Scientist: A tryptophan sits in a loop at this site, among methionines, prolines and other aromatic rings. The target is an Activator of Hsp90 ATPase homologue 1/2-like C-terminal domain-containing protein: MPVTNVTHDIDTRTIVINAEFEAPIQRIWQIYADPRQLEKVWGPPSCPATFVDHNFKPGGRANYYMTGPDGERYAGWWEIIAIYEPNSLEFIDGFSDDKLNPVDNMPTSRNVYTFVEKDGRTLATYVSTFETAEALQQVLDMGVIEGASSAINQIDELVRS

The starting binder is a nanobody: QVQLVESGGGLVQAGGTLKLSCAASGSSSTFSIMAWYRQAPGKQRELVASIFIDGRTSYADSVKGRFTISKDNAENTLYLRMNSLKPEDTAVYYCKAWETWHAVVASYWGQGTQVTVSS

Modelled complex:
Amino acid sequence: MPVTNVTHDIDTRTIVINAEFEAPIQRIWQIYADPRQLEKVWGPPSCPATFVDHNFKPGGRANYYMTGPDGERYAGWWEIIAIYEPNSLEFIDGFSDDKLNPVDNMPTSRNVYTFVEKDGRTLATYVSTFETAEALQQVLDMGVIEGASSAINQIDELVRS
Amino acid sequence: QVQLVESGGGLVQAGGTLKLSCAASGSSSTFSIMAWYRQAPGKQRELVASIFIDGRTSYADSVKGRFTISKDNAENTLYLRMNSLKPEDTAVYYCKAWETWHAVVASYWGQGTQVTVSS
Repeated sequence: MPVTNVTHDIDTRTIVINAEFEAPIQRIWQIYADPRQLEKVWGPPSCPATFVDHNFKPGGRANYYMTGPDGERYAGWWEIIAIYEPNSLEFIDGFSDDKLNPVDNMPTSRNVYTFVEKDGRTLATYVSTFETAEALQQVLDMGVIEGASSAINQIDELVRS
Repeated sequence: QVQLVESGGGLVQAGGTLKLSCAASGSSSTFSIMAWYRQAPGKQRELVASIFIDGRTSYADSVKGRFTISKDNAENTLYLRMNSLKPEDTAVYYCKAWETWHAVVASYWGQGTQVTVSS
């Protein structure tokens, strides 16, 4: 289980997830840089993800949906702010309707993913910041920590040889 | 893949007690929220009670003090203890579970279990 620690802080409106992977940093970086790999971990097995856009550069966008068991689509988007390969990725993450149009009645988050290599392993820190304490509480109530942790934990199976 | 299976429904006299169960299988993670809904003949499906993974609960006003929702996280099983049952509690009771993966909320329904309360 790659995730080692999870915290949140109402005053700073942040969620922090720490993880360790038994893989080199470039292997972990490719999970996020390659949409075909990202799809394998971004959603639950019961609701697989499909990335229809993944423009992995500053100013680029991603658009994705997850497909439920009855064919329902649940969609989201990224707006990429910064890429410093292989050490960091910064993006805004938000909700979309079933036609991949961003919605404005759900919270967005600013996310910074950082990676460092130590002794052949990768240490990762995932920081999500919300505009208000109310927005953070809303996503906590929705179980965002549990889903994000589960997605990160799925990376282990993908990168094991 | 995810499957929610309700059980424990049946026929009971007014004032009686039932305990419903909802066993979850096929999930690779713990659901963040689980809930019981019910639908009486000719009515819309309504929320009865919900429970978050941290144990916080919420109840519809019509069942407060009579119903208790609980969850066994280790067995991924949701319960509803129903006391002091009334004929108006007669309905099909459905289990619902949510997963939120990043900015996406997925949900799953069970097939339902019938509860009939006779006067």

Colleague: That tryptophan is the target's Trp42, numbering each chain sequentially rather than by an antibody scheme. Every structure and binding effect here is computed, not measured. All mutations are in the nanobody, and the partners we name belong to the target.

Scientist: Take A103L with V105M, in CDR3. Ala103 touches Gly94 and Phe95; Val105 only grazes Tyr74, Phe95 and Met142. Is predicted binding diminished?

Colleague: No, it is greatly enhanced, and this variant becomes the parent sequence. Leu103 reaches Asp93, Gly94, Thr108 and Val139, while Met105 settles against Met142. The longer side chains probably bury more nonpolar surface, though their contributions can't be separated.

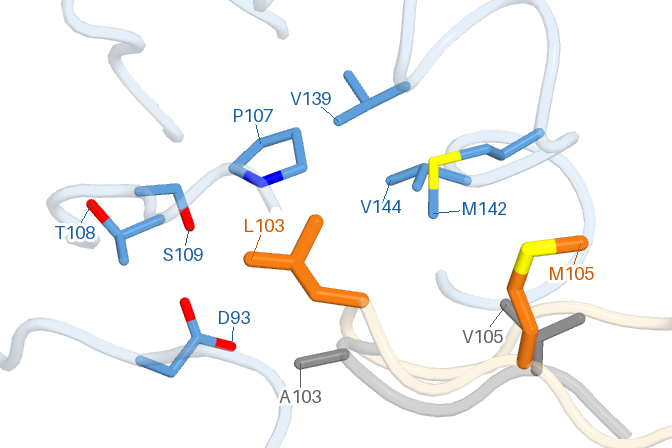
A103L and V105M near the target's Asp93, Thr108, Val139 and Met142, with old side chains gray, new ones orange and target residues blue. Dashes in these pictures mark polar contacts in a single prediction; the text follows the consensus of the predictions, so the two can differ.

Scientist: CDR1's Ser32 hydrogen-bonds to Met142's backbone, and CDR3's Ser107 bonds through its own backbone to Tyr74. Is S32Q with S107V likely to gain or lose affinity?

Colleague: Likely to lose a great deal, so the parent sequence stands. No reliable bound structure emerges. Glutamine may be too long to reproduce serine's close bond, but valine could also be responsible.

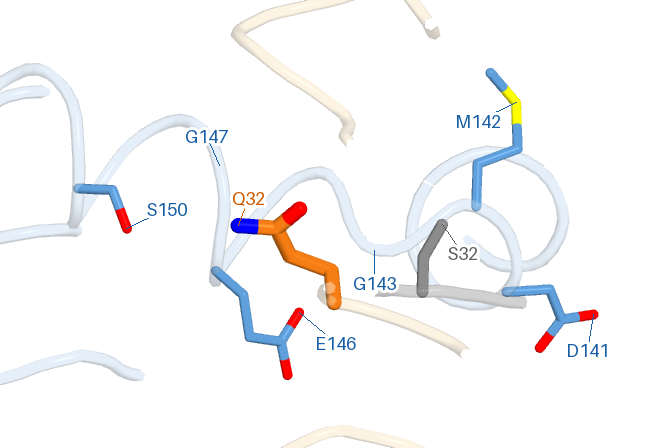
S32Q near the target's Asp141, Met142 and Gly143.

Scientist: In CDR3, Glu99 rests on Pro44, Leu103 on the patch around Gly94, and Tyr108 on Ser46 and Pro69. What's the predicted effect of E99I, L103R and Y108L?

Colleague: Negative, strongly; we keep none. The model can't place this variant with confidence. Burying arginine's charge where leucine sat could be costly, although any of the three might contribute.

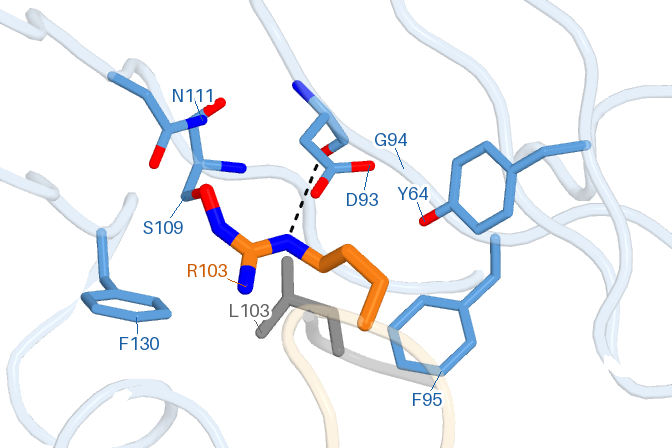
L103R near the target's Asp93, Gly94 and Phe95.

Scientist: CDR3's Trp101 lies against Trp42, Gly43, Pro44, Met66, Gly147, Ser150, Ala151 and Gln154. True or false: W101Y would cost some predicted binding.

Colleague: False; it is roughly retained, and tryptophan stays. Tyrosine gives up Trp42 and Gln154 but keeps the rest, suggesting that a smaller aromatic ring covers the essential surface.

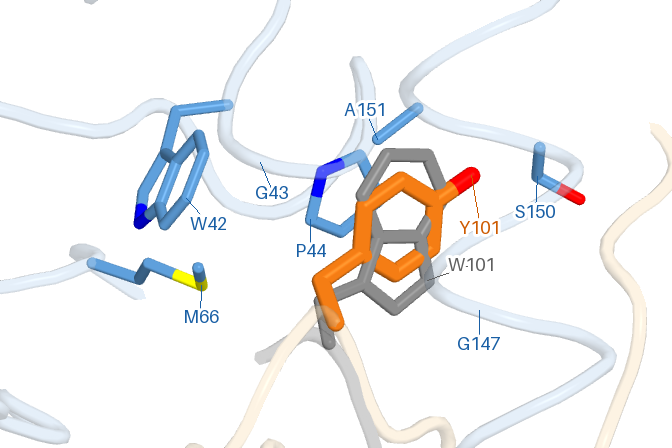
W101Y amid the target's Trp42, Pro44, Met66 and Ala151.

Scientist: CDR1's Ser28 and Ser29 have no consistent partners, while Tyr108 touches Ser46 and Pro69. What verdict would you give S28Y, S29A and Y108D?

Colleague: Very unfavourable; predicted binding drops sharply, with no dependable pose, and we discard them. Aspartate plausibly makes a poor substitute for a ring against proline, but the CDR1 mutations aren't cleared.

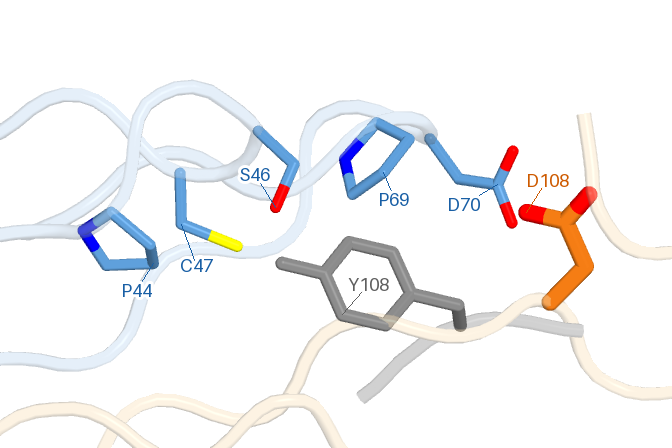
Y108D near the target's Ser46, Pro69 and Asp70.

Scientist: CDR2's Asp54 sits near the like-charged Asp141, and Leu103 touches Asp93, Gly94, Thr108 and Val139. Is D54N with L103F harmful or helpful?

Colleague: Harmful, the prediction says, so neither carries forward. Asn54 removes the like charge and only brushes Asp141. Phe103 adds Phe95 and Ser109 but loses Val139, and the nanobody's Ser107 loses its backbone bond to Tyr74. The rigid ring may displace the loop, though it isn't tested alone.

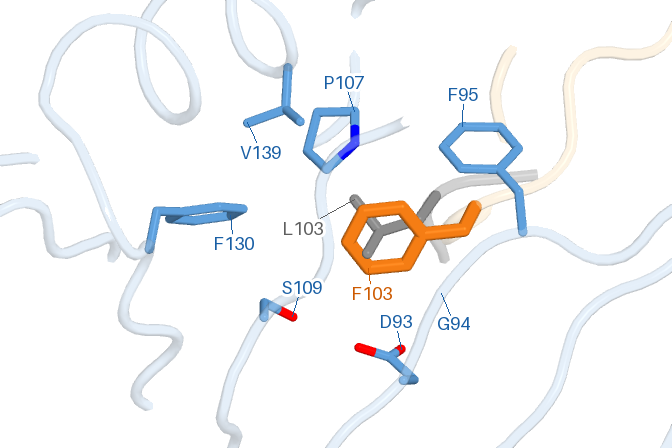
L103F near the target's Gly94, Phe95, Ser109 and Val139.

Scientist: CDR3's Ala106 touches only Tyr74. Is predicted binding diminished in the A106I variant?

Colleague: No, it is enhanced, giving a new parent sequence. Ile106 keeps Tyr74 and adds Pro44, Cys47 and Met66. It seems to fill a hydrophobic hollow, outweighing the contacts that the nanobody's Val2 and Tyr108 lose with Ser46.

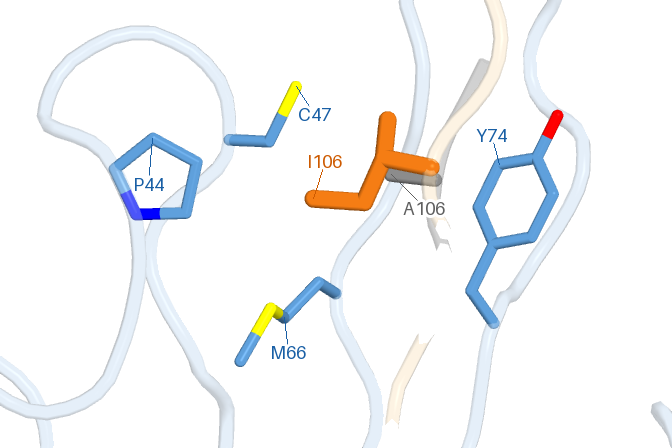
A106I among the target's Pro44, Cys47, Met66 and Tyr74.

Scientist: Ser28 now touches Pro45, Ser32 bonds to and rests on Met142, and Ile106 occupies that hollow. Assess S28I, S32F and I106E: gain or loss?

Colleague: Likely a large loss of affinity, so they're dropped. There's no trustworthy pose to inspect. Glutamate would put a charge among nonpolar groups, and phenylalanine lacks serine's hydroxyl; either might explain it.

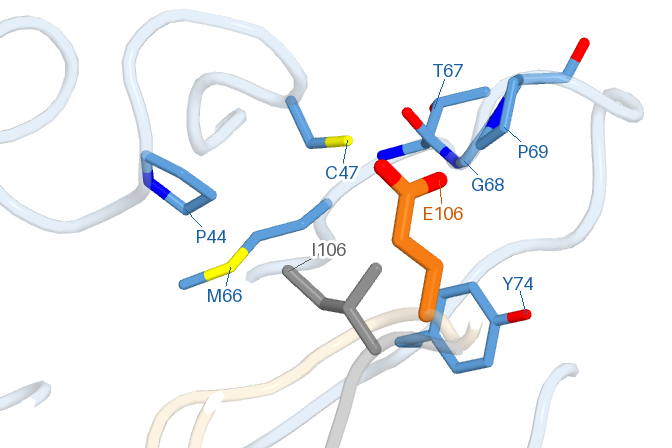
I106E laid onto the earlier design's pose, near the target's Pro44, Cys47, Met66 and Tyr74.

Scientist: CDR2's Ile53 leans on Glu146. What's the predicted effect of I53L?

Colleague: Neutral, and the parent sequence is unchanged. Leucine leans on Glu146 too, so the position of the branch apparently matters little.

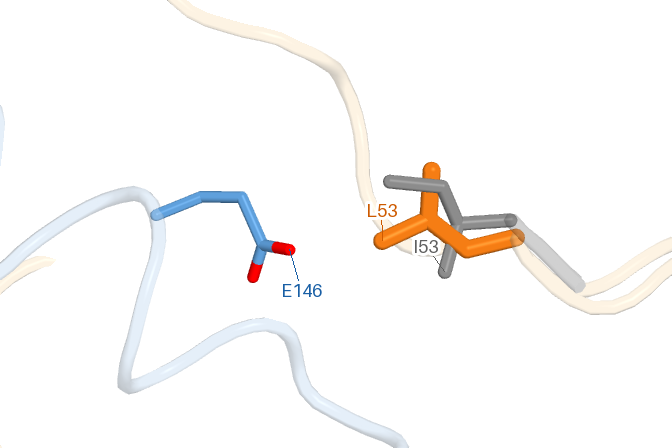
I53L beside the target's Glu146.

Scientist: Ile53 touches Glu146, CDR3's His102 rests on Trp42 and bonds to its backbone, and Ile106 sits by Met66 and Tyr74. True or false: I53K, H102N and I106W would cost binding.

Colleague: True; much is predicted to be lost, and none is kept. The binding position becomes uncertain. Tryptophan may overfill the hollow, or asparagine may miss histidine's ring contact, whatever lysine offers Glu146.

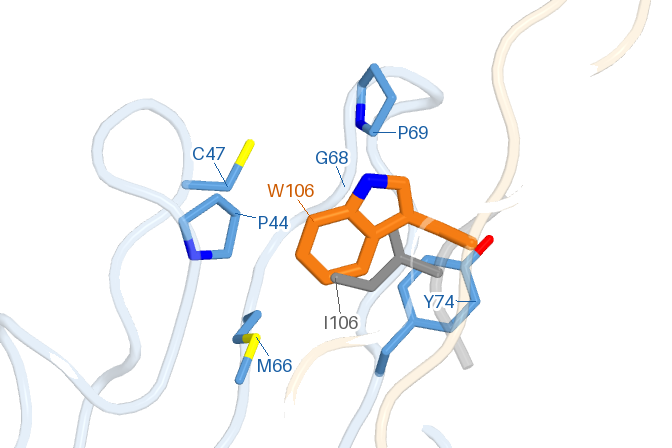
I106W near the target's Pro44, Cys47, Met66 and Tyr74.

Scientist: Met105 lies against Met142. Your verdict on M105Y?

Colleague: Unfavourable; computed binding goes down, so methionine stays. Tyrosine still touches Met142, so the contacts don't explain it. Perhaps a flexible chain fits that surface better than a ring.

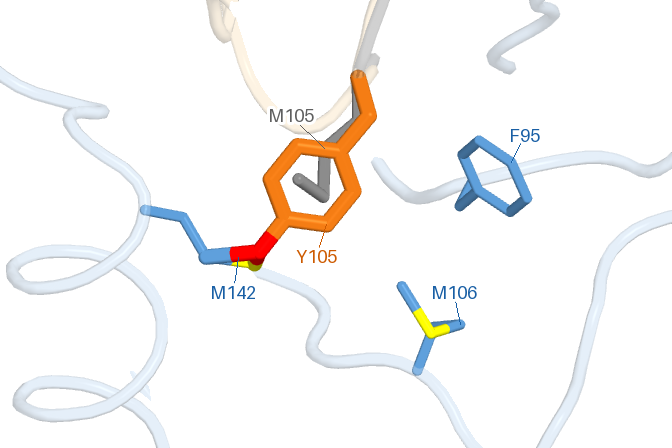
M105Y near the target's Phe95 and Met142.

Scientist: Ser28 touches Pro45, CDR2's Phe52 touches Asp141, and Ile53 touches Glu146. Are S28G, F52L and I53L together harmful or helpful?

Colleague: Helpful, by the prediction, and all three enter the parent sequence. The leucines keep the same partners, Gly28 just skims Ser150, and the nanobody's Trp101 gains Pro45. Glycine may let CDR1 make room. Since I53L alone is neutral, the other two are likelier contributors, but neither is isolated.

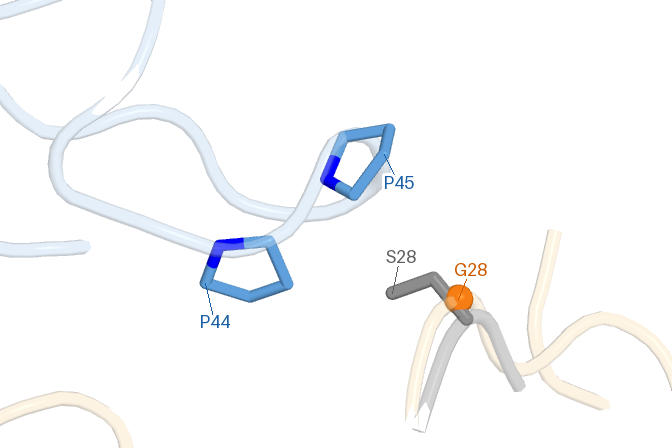
S28G near the target's Pro44 and Pro45.

Scientist: Tyr108 now rests on Cys47 and Pro69. Is predicted binding diminished in the Y108L variant?

Colleague: Yes, diminished; tyrosine stays. Leucine keeps only Pro69. The nanobody's Val2 regains Ser46 and its Ser107 gains a backbone bond to Tyr74, but Leu52 loses Asp141, Glu99 loses Pro44 and Trp101 loses Pro45. The broad ring may help seat the whole binder.

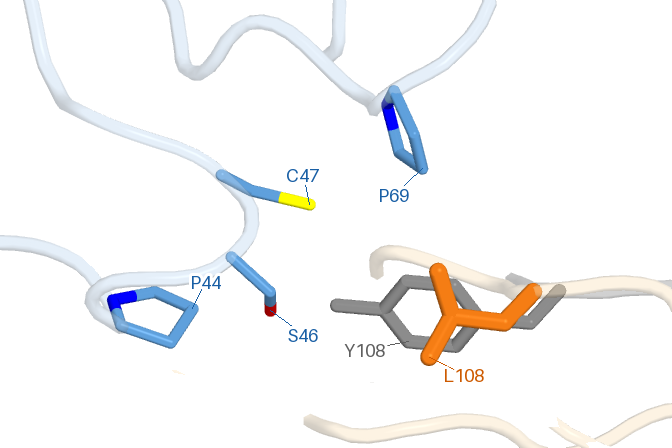
Y108L near the target's Cys47 and Pro69.

Scientist: Glu99 touches Pro44, and Ile106 touches Pro44, Cys47, Met66 and Tyr74. Is E99L with I106M likely to gain or lose affinity?

Colleague: Likely to lose, so we leave both. The new residues keep the same partners, which explains little. Elsewhere contacts shuffle: the nanobody's Trp101 trades Pro45 for Trp42, for instance, and its Val104 loses Ala75. The loop may sit slightly differently.

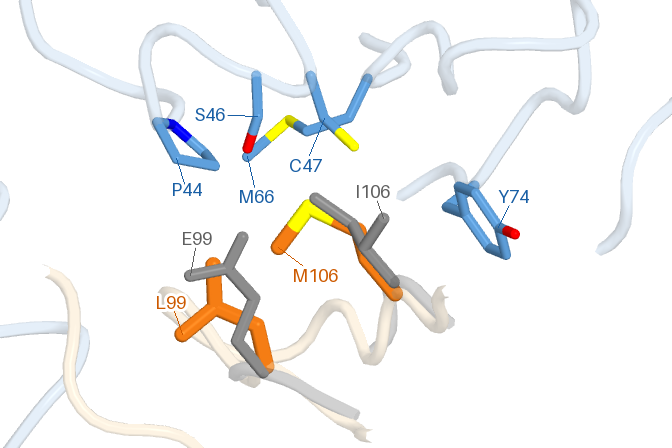
I106M and E99L near the target's Pro44, Cys47, Met66 and Tyr74.

Scientist: Ser32 bonds to Met142's backbone, Leu53 touches Glu146, and Met105 touches Met142. What's the predicted effect of S32E, L53I and M105S?

Colleague: Negative; the parent sequence holds. Glu32 touches Met142, Gly143 and Glu146, but loses the hydrogen bond and faces Glu146's like charge. Ile53 has no stable partner, and Ser105 only grazes Tyr74, Phe95 and Met142. Repulsion and thinner packing probably both contribute.

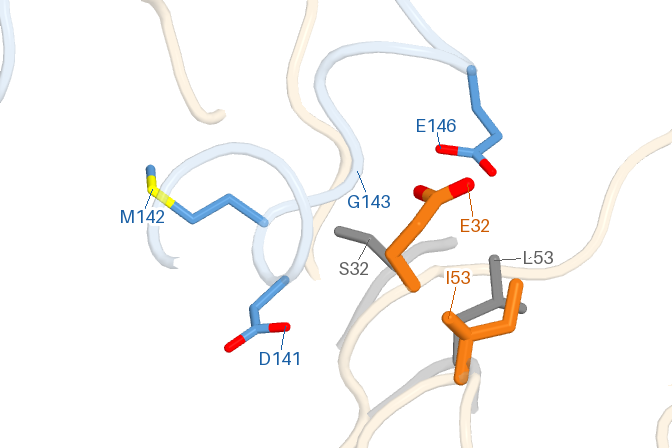
S32E and L53I near the target's Met142, Gly143 and Glu146.

Scientist: Glu99 lies on Pro44, and His102 both touches and bonds to Trp42. True or false: E99W with H102F would cost binding.

Colleague: True; the predicted loss is large, no convincing complex forms, and both are rejected. Phenylalanine lacks histidine's hydrogen-bonding nitrogens, and tryptophan may crowd Pro44, but either could be the cause.

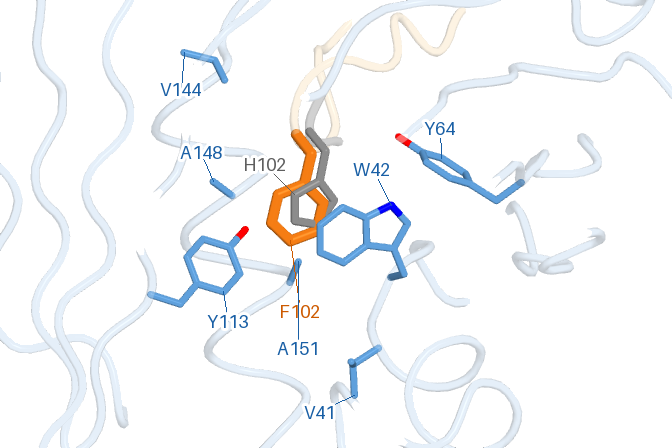
H102F near the target's Val41, Trp42 and Tyr64.

Scientist: CDR1's Ile33 hardly reaches Asp141, while CDR3's Val104 nestles against Tyr64, Met66, Tyr74 and Ala75. Your verdict on I33F with V104I?

Colleague: Very unfavourable; predicted binding falls steeply, and neither is kept. Phe33 reaches Met142, and Ile104 trades Met66 and Ala75 for Phe95. The nanobody's Leu52 loses Asp141, Trp101 loses Gly147 and Leu103 loses Gly94. Extra bulk at either position may lever the binder out of place.

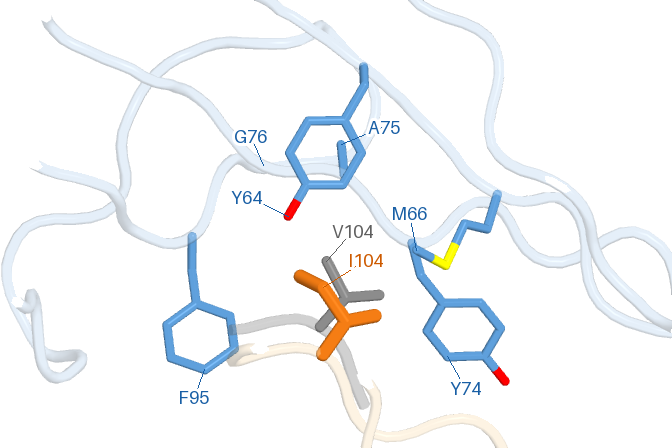
V104I among the target's Tyr64, Met66, Tyr74, Ala75 and Phe95.

Scientist: Which design comes out best overall?

Colleague: The one carrying S28G, F52L, I53L, A103L, V105M and A106I, with a confidently modelled interface and far better predicted binding than the start: QVQLVESGGGLVQAGGTLKLSCAASGSGSTFSIMAWYRQAPGKQRELVASILLDGRTSYADSVKGRFTISKDNAENTLYLRMNSLKPEDTAVYYCKAWETWHLVMISYWGQGTQVTVSS

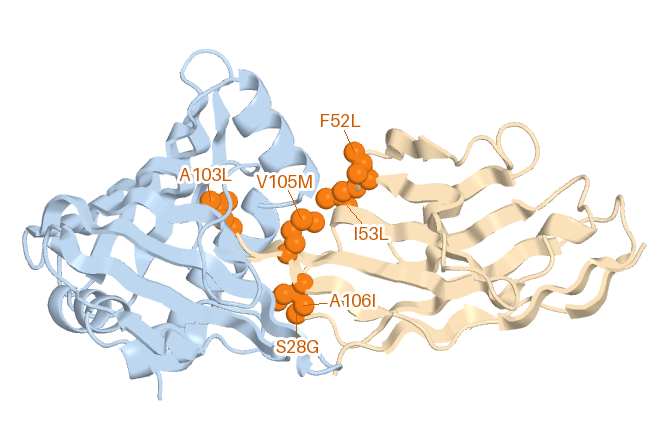
The whole final complex, with the target pale blue, the binder pale orange and side chains that differ from the start as orange spheres.

Scientist: So what does this target want from a binder?

Colleague: The predictions favor a CDR3 of well-fitted, mostly hydrophobic side chains: tryptophan or tyrosine at 101 over Pro44 and Met66, leucine at 103 by Gly94, compact valine at 104 by Tyr64, methionine at 105 on Met142, isoleucine at 106 between Cys47 and Tyr74, and tyrosine at 108 on Pro69.

Around that core, the best model has the nanobody's Ser32 and Thr100 bonding to Met142's backbone, His102 to Trp42's backbone and Ser29 to Ser150, with Arg56 forming a salt bridge to Asp141.

The predictions argue against tyrosine at 105 and leucine at 108. Less certainly, since these come only in combination, they advise avoiding charge at 103, 106 or 108, large rings at 103 or 106, extra bulk at 33 or 104, and replacing Ser32, Glu99 or His102.